# A nanobody against the copper-sensing repressor CsoR

The starting design is a 122-residue nanobody that sits against helices of CsoR, a bacterial copper-sensing transcriptional repressor.

Target sequence: MKEPFKQKSLGQFKKAVGMLNKVIKMVDEDLYCMDILQQSLAVNGIIKSANKTILEHHLNSCFKKGMQTNSLKVQQQLIDEVLRIVNKN

Starting design: QVQLQESGGGSVQPGGSLTLSCAASGYTSDINLVGWFRQAPGKENEGVAAIFPSSGFATYADSVKGRFTISRDNAKDTVYLRMNSLKPEDTAIYYCASVTVSLDVKTAGIYWGQGTQVTVSS

Here is the predicted structure of the unmutated complex.
Amino acid sequence: MKEPFKQKSLGQFKKAVGMLNKVIKMVDEDLYCMDILQQSLAVNGIIKSANKTILEHHLNSCFKKGMQTNSLKVQQQLIDEVLRIVNKN
Amino acid sequence: QVQLQESGGGSVQPGGSLTLSCAASGYTSDINLVGWFRQAPGKENEGVAAIFPSSGFATYADSVKGRFTISRDNAKDTVYLRMNSLKPEDTAIYYCASVTVSLDVKTAGIYWGQGTQVTVSS
């Protein structure tokens, strides 16, 4: 994965790990469940942002490699690959 | 659903400048990459420059670095390609293209403009 996407995505995932460790501690300490849930949903938001960063990296790579040709087959392969990933969410 | 309208092509002498515009409608995506491609007579289509309008992050082909600048005006939903120090080798039909992805609706598409001619000759 190339910069700036690598550094950005690593930072997003490292933040998510730190926040998730906090959630684990909140559960272990029996904190208020709605506070735990709010923090857990914030982790989910960071992961979604990291996924967007990774997909942007992929699209930028396709611009440099695959989109140099006006091949309908190459364009369709890009769209199919993206849709396969998007549909797993 | 995304429609792209190119403008700004024309003829100039070597060393001249032109600015191409790509006005877009129908942007409703989580991820959008807008790029310029060009096709010279008898050659393959090649990527020139691309920008993520949301962040302003831009990339360039090696052949145009330092001469071309891609930018955006999000208020007008428009991407620009400022071309300086034009060479005869830059003569081509320039196409605007957009790749869009919506994570919520789970859709993706590639959209192309009609092309605009740029001619660099003495």

Nothing was measured: every structure and binding outcome here is a model's prediction. Numbering runs sequentially along each chain, not by an antibody scheme, and residues belong to the binder unless marked as the target's.

In CDR1, Ile31 and Leu33 cover the target from Lys52 to Phe63, while Phe52 and Phe57 of CDR2 meet target Phe5. CDR3 lies along target Ile79, Val82, Leu83 and Val86, and framework residues Phe37, Asn45 and Trp112 extend the interface.

## CDR3 and its neighboring loops

Q: Leu33 touches target Leu59 and Phe63, and Ile110 target Met67, Gln75 and Ile79; Leu103 and Asp104 make little or no contact. What's the binding verdict on L33Q, L103M, D104E and I110L?

A: Favorable: stronger predicted binding, so all four are kept. Met103 reaches target Asn89, Gln33 retains target Leu59, and Leu110 retains target Gln75 and Ile79. Methionine's reach may help, but several contacts vanish and no mutation can be credited alone.

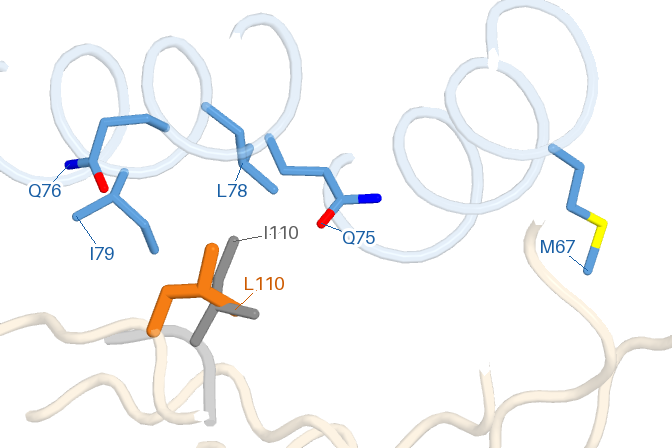
I110L, with the old side chain gray, the new one orange, and target residues including Met67, Gln75 and Ile79 blue. Only one of the repeated predictions is pictured each time, with dashes for its possible hydrogen bonds; the text counts only contacts that most of the models share.

Q: Val99 rests on target Leu59, Ser102 grazes target Val86, and Ser29 and Pro53 lack steady partners. What would you expect from S29G, P53L, V99I and S102D?

A: Expect stronger binding, probably; this variant becomes the best design so far. The larger Ile99 adds target Gln68, perhaps filling space better, while the other three gain no contacts. Elsewhere, Glu104 forms a salt bridge with target Lys48.

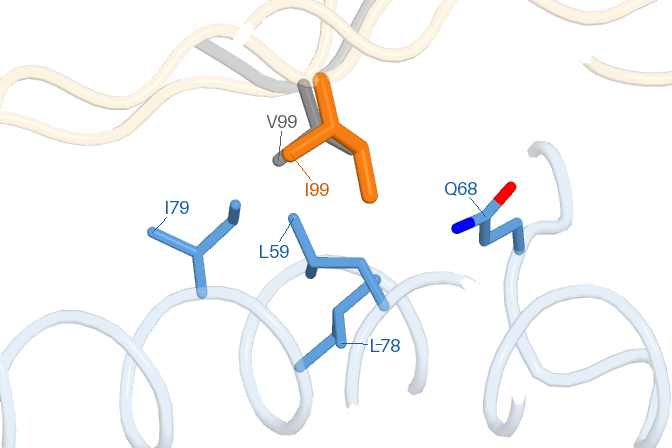
V99I beside target Leu59, Gln68, Leu78 and Ile79.

Q: Gln33 hydrogen-bonds to target Gln68, Phe52 touches target Phe5, Glu56, Leu59 and Asn60, and Met103 meets target Asn51, Lys52, Leu55 and Asn89. Val105 has no steady partner. Does the Q33L, F52L, M103L, V105A variant show enhanced predicted affinity?

A: No, predicted affinity is diminished, and the variant is dropped. Leu33 loses the hydrogen bond, Leu52 leaves target Leu59 and Asn60, Leu103 keeps only target Lys52, and the Glu104 salt bridge breaks. Any of these losses could contribute.

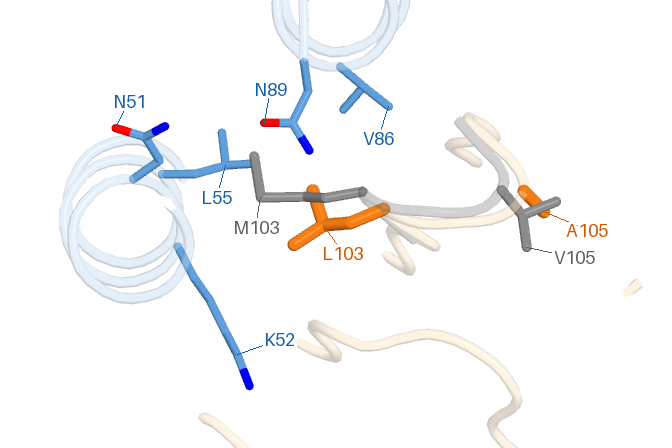
M103L and V105A near target Asn51, Lys52, Leu55 and Asn89.

Q: Besides its packing, Met103 makes a backbone hydrogen bond with target Asn89. Does M103T alone strengthen predicted binding?

A: No, predicted binding stays about the same, and Met103 remains. Thr103 touches only target Lys52 and the Glu104 bridge breaks, but a salt bridge from Asp30 to target Lys52 may compensate. This suggests that the previous variant suffered more at position 33 or 52.

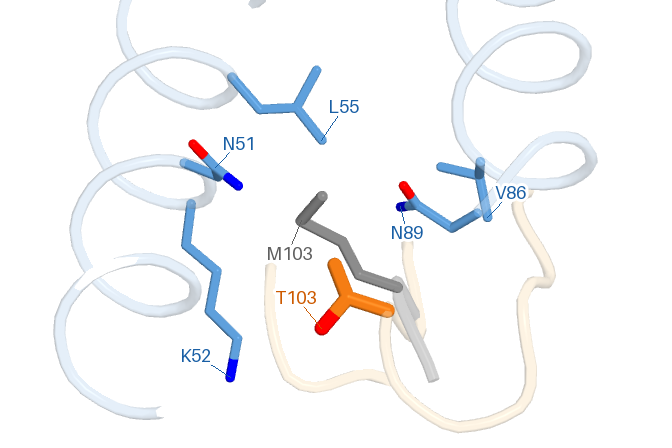
M103T near target Asn51, Lys52, Leu55 and Asn89.

## CDR2 and the hydrophobic face

Q: Phe52 lies against target Leu59 and its neighbors, while Thr59 hydrogen-bonds to target Asn60. Ser54 skims target Glu56, and Gly109 target Ile79. True or false: F52Y, S54R, T59N and G109I would favor binding.

A: False; they are predicted to disfavor it severely and are discarded. The model cannot place this variant reliably, so its contacts are unknown. Added bulk may crowd the interface.

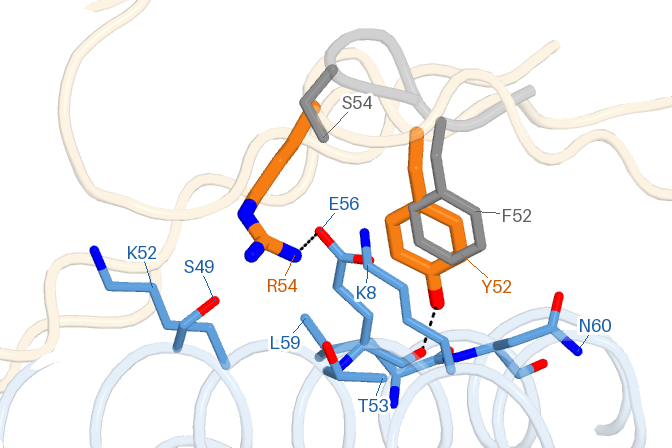
F52Y and S54R with target Glu56, Leu59 and Asn60.

Q: Ile31 touches target Lys52, Leu55 and Glu56; Phe57, target Pro4 and Phe5; Ala108, target Leu83; and Leu110, target Gln75 and Ile79. With I31R, F57E, A108S and L110Q, would you call the result a stronger or weaker binder?

A: Much weaker by prediction, with no dependable binding position, so none is kept. All four put polar or charged groups where nonpolar ones packed, and such groups are probably costly to bury here.

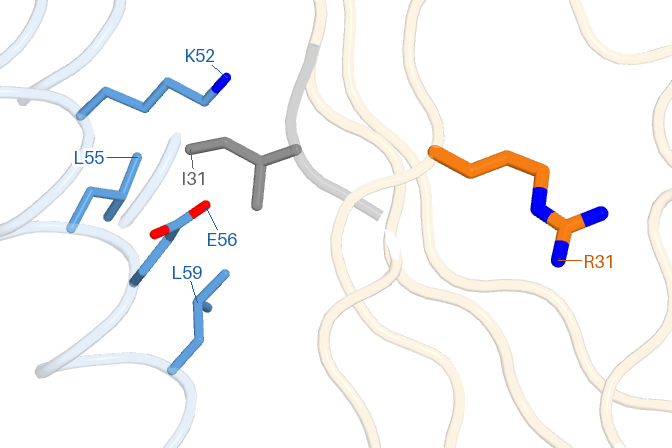
I31R, laid onto the earlier design's pose, beside target Lys52, Leu55 and Glu56.

Q: Phe52 and Ile99 both meet target Leu59, Thr59 rests on target Phe63 and Lys64, and Val101 on target Val82. What's the binding verdict on F52A, T59V, I99F and V101G?

A: Unfavorable: far weaker predicted binding and no trustworthy complex, so the design stays unchanged. Alanine and glycine may leave hollows, while phenylalanine may overfill position 99.

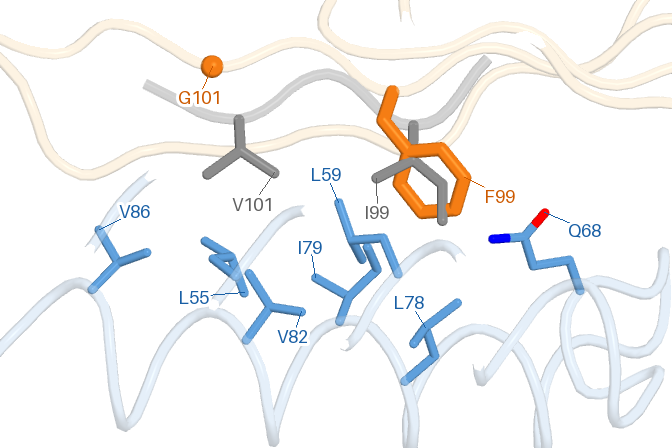
I99F and V101G, laid onto the earlier design's pose, near target Leu59, Gln68 and Val82.

Q: Thr59 hydrogen-bonds to target Asn60 and touches target Phe63 and Lys64. What would you expect if T59F were applied?

A: Expect stronger binding, probably, and Phe59 is carried forward. Its ring contacts only target Asn60, while Phe37 and Asn45 gain target Thr69. The local contacts do not explain the gain; the nanobody may settle better overall.

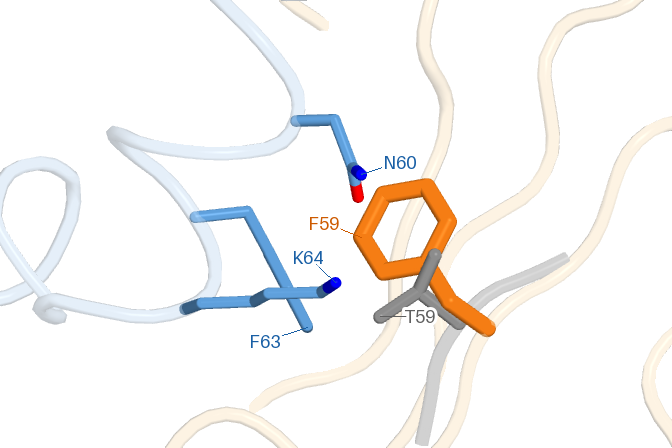
T59F beside target Asn60, Phe63 and Lys64.

## CDR3 along the target's C-terminal helix

Q: Ile99 now touches target Leu59 and Leu78, Lys106 target Val86 and Asn87, and Ala108 target Leu83; Gly109 brushes target Ile79. Does the I99E, K106G, A108P, G109A variant show enhanced predicted affinity over the best design so far?

A: No, predicted affinity is greatly diminished, and the variant is set aside. Its placement is uncertain, but a charge between leucines is plausibly costly, and proline and glycine could reshape the loop.

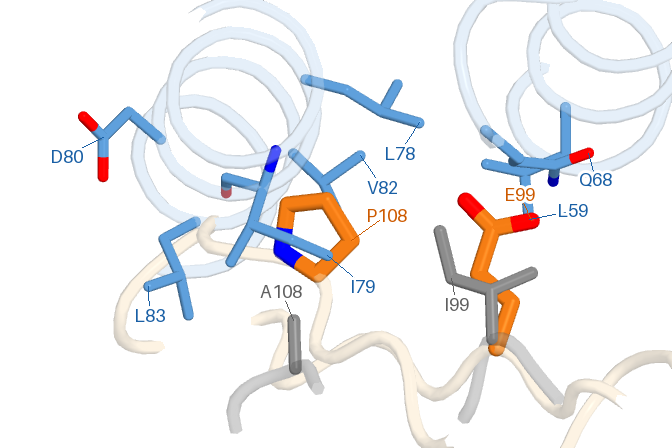
I99E and A108P, laid onto the earlier design's pose, near target Leu59, Leu78 and Leu83.

Q: Phe59 meets target Asn60, Val101 target Val82, and Lys106 target Val86 and Asn87, with Gly109 near target Ile79. Do F59Y, V101D, K106R and G109D strengthen predicted binding?

A: No, predicted binding gets much weaker, no convincing complex emerges, and none is retained. The aspartates are likely suspects, since nonpolar target Val82 and Ile79 cannot satisfy their charge.

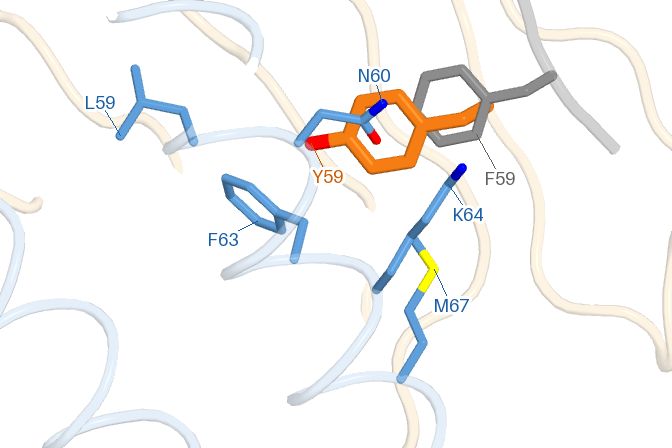
F59Y with target Asn60, Phe63 and Lys64.

Q: Leu110 sits against target Gln75 and Ile79. True or false: restoring the starting residue with L110I would favor binding.

A: False; it is predicted to disfavor binding, so leucine stays. Ile110 keeps both partners and adds target Leu78, although Trp112 loses target Gln68. Branching nearer the backbone may disturb nearby packing, but the contacts give no clear explanation.

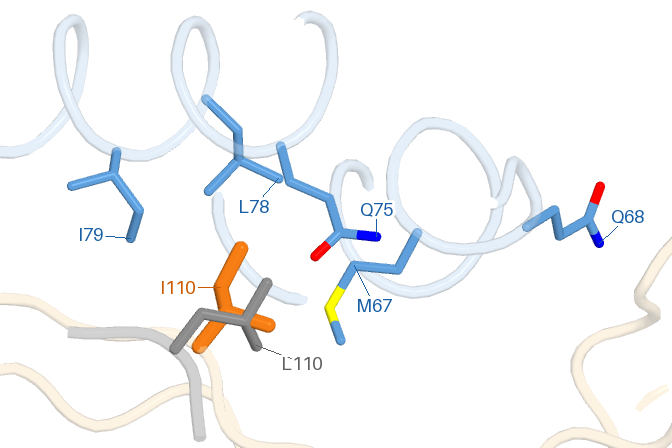
L110I among target Gln68, Gln75, Leu78 and Ile79.

## The loops around target Lys48 to Asn60

Q: Phe52 contacts target Glu56, Leu59, Asn60 and Phe5, and Val101 target Val82; Ser54 and Gly109 only graze the target. With F52H, S54N, V101L and G109I, would you call the result a stronger or weaker binder?

A: Far weaker in the model, which finds no reliable fit, so the variant is dropped. Histidine offers a smaller, more polar ring, and the enlarged CDR3 residues may lack room.

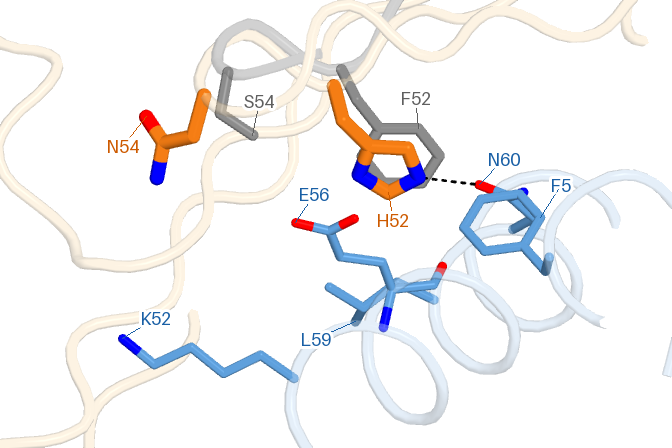
F52H and S54N near target Phe5, Glu56, Leu59 and Asn60.

Q: Ile31 and Phe52 share target Glu56, Val101 touches target Val82, and Glu104 pairs with target Lys48. What's the binding verdict on I31L, F52S, V101L and E104T?

A: Unfavorable: much weaker computed binding, and nothing is adopted. The contacts cannot be established, though losing both an aromatic ring and a charge pair could explain the drop.

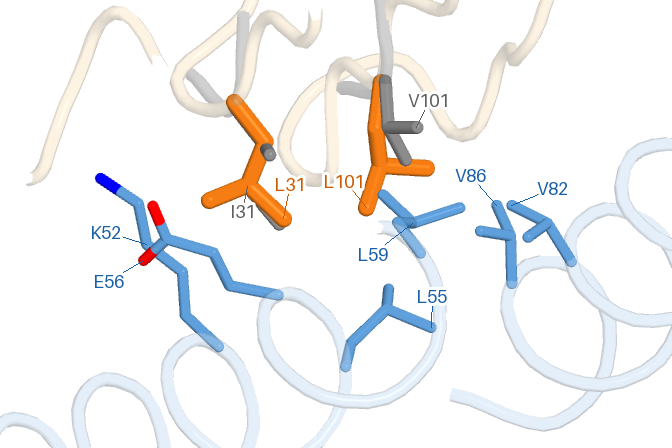
I31L and V101L with target Lys52, Leu55, Glu56 and Val82.

Q: Ile31 lies on target Leu55 and its neighbors, Phe57 on target Pro4 and Phe5, and Leu110 on target Ile79, which Gly109 skims. What would you expect from I31L, F57L, G109N and L110K?

A: Expect far weaker binding; the variant has no credible modelled position and is discarded. Lysine against a hydrophobic patch is one possible cause, and loss of the Phe57 ring another.

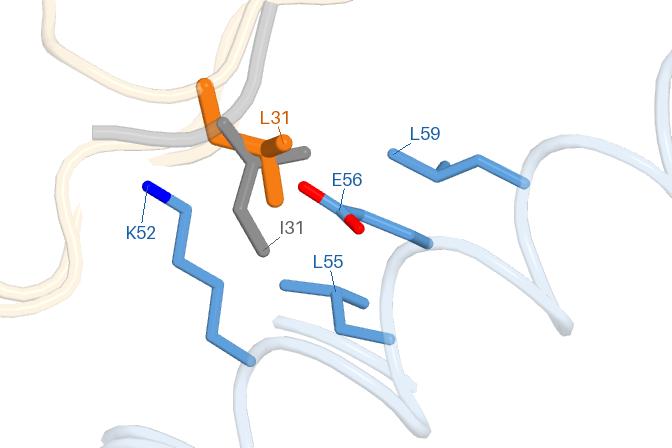
I31L beside target Lys52, Leu55, Glu56 and Leu59.

Q: Asp30 makes a backbone hydrogen bond with target Lys52, and Phe52 nestles by target Phe5 and Leu59. Asp102 brushes target Val86, and Gly109 target Ile79. Does the D30N, F52Y, D102L, G109A variant show enhanced predicted affinity?

A: No, predicted affinity is sharply diminished, the complex is uncertain, and the mutations are dropped. Even small additions at positions 52 or 109 may fit poorly, though removing two negative charges could also matter.

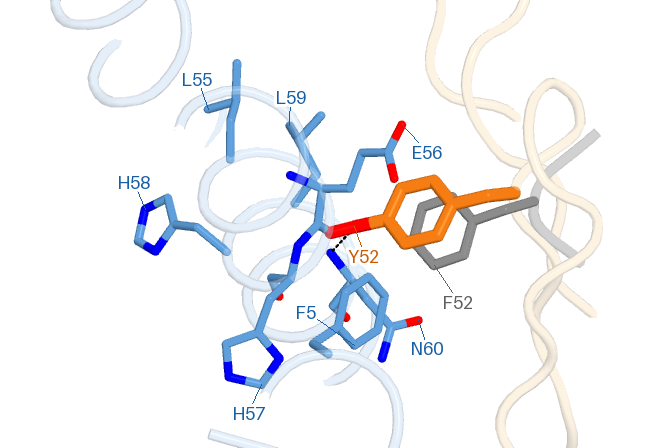
F52Y near target Phe5, Glu56, Leu59 and Asn60.

Q: Glu104 forms a salt bridge with target Lys48. Does E104R strengthen predicted binding?

A: No, predicted binding gets weaker, and glutamate stays. Arg104 finds no steady partner, and Met103 loses its backbone hydrogen bond with target Asn89. Because M103T broke the same bridge without a net penalty, repulsion between positive charges may add to the cost here.

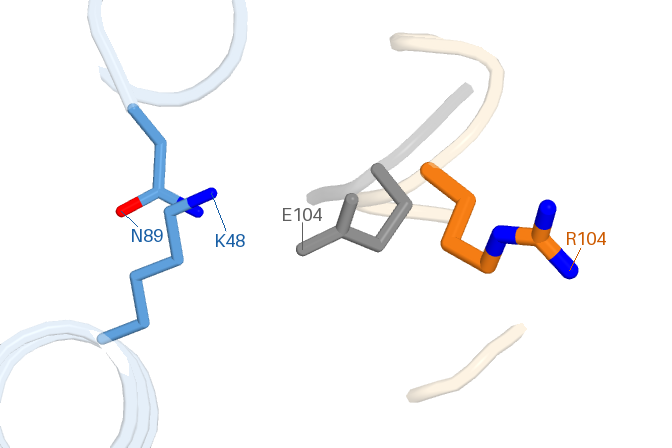
E104R with target Lys48 and Asn89.

## The whole interface

The best design overall carries S29G, L33Q, P53L, T59F, V99I, S102D, L103M, D104E and I110L. It is predicted to bind far better than the start, with moderate confidence in its modelled interface.

Final design: QVQLQESGGGSVQPGGSLTLSCAASGYTGDINQVGWFRQAPGKENEGVAAIFLSSGFAFYADSVKGRFTISRDNAKDTVYLRMNSLKPEDTAIYYCASITVDMEVKTAGLYWGQGTQVTVSS

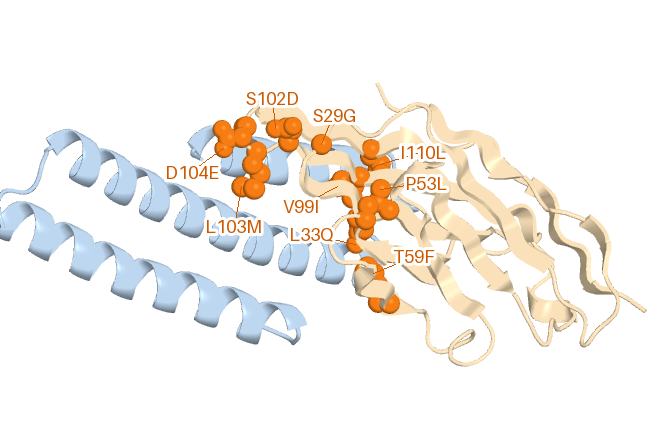
The final complex, with the target pale blue, the binder pale orange, and side chains that differ from the start as orange spheres.

The predictions favor nonpolar cover for this target's helices. Aliphatic Ile31, Ile99, Val101 and Ala108 meet target Leu55, Leu59, Val82 and Leu83 respectively, while aromatic Phe52 and Phe57 meet target Phe5. Polar partners complete the surface, notably Gln33 for target Gln68 and Glu104 for target Lys48.

Single mutations give the clearest predicted preferences: phenylalanine over threonine at binder position 59, leucine over isoleucine at 110, and glutamate over arginine at 104. Position 103 accepts methionine or threonine.

The predictions argue against placing charges on the hydrophobic face, or replacing Ile31, Phe52, Val101 or the tiny Gly109. Those positions changed only alongside others, so their individual importance remains an inference.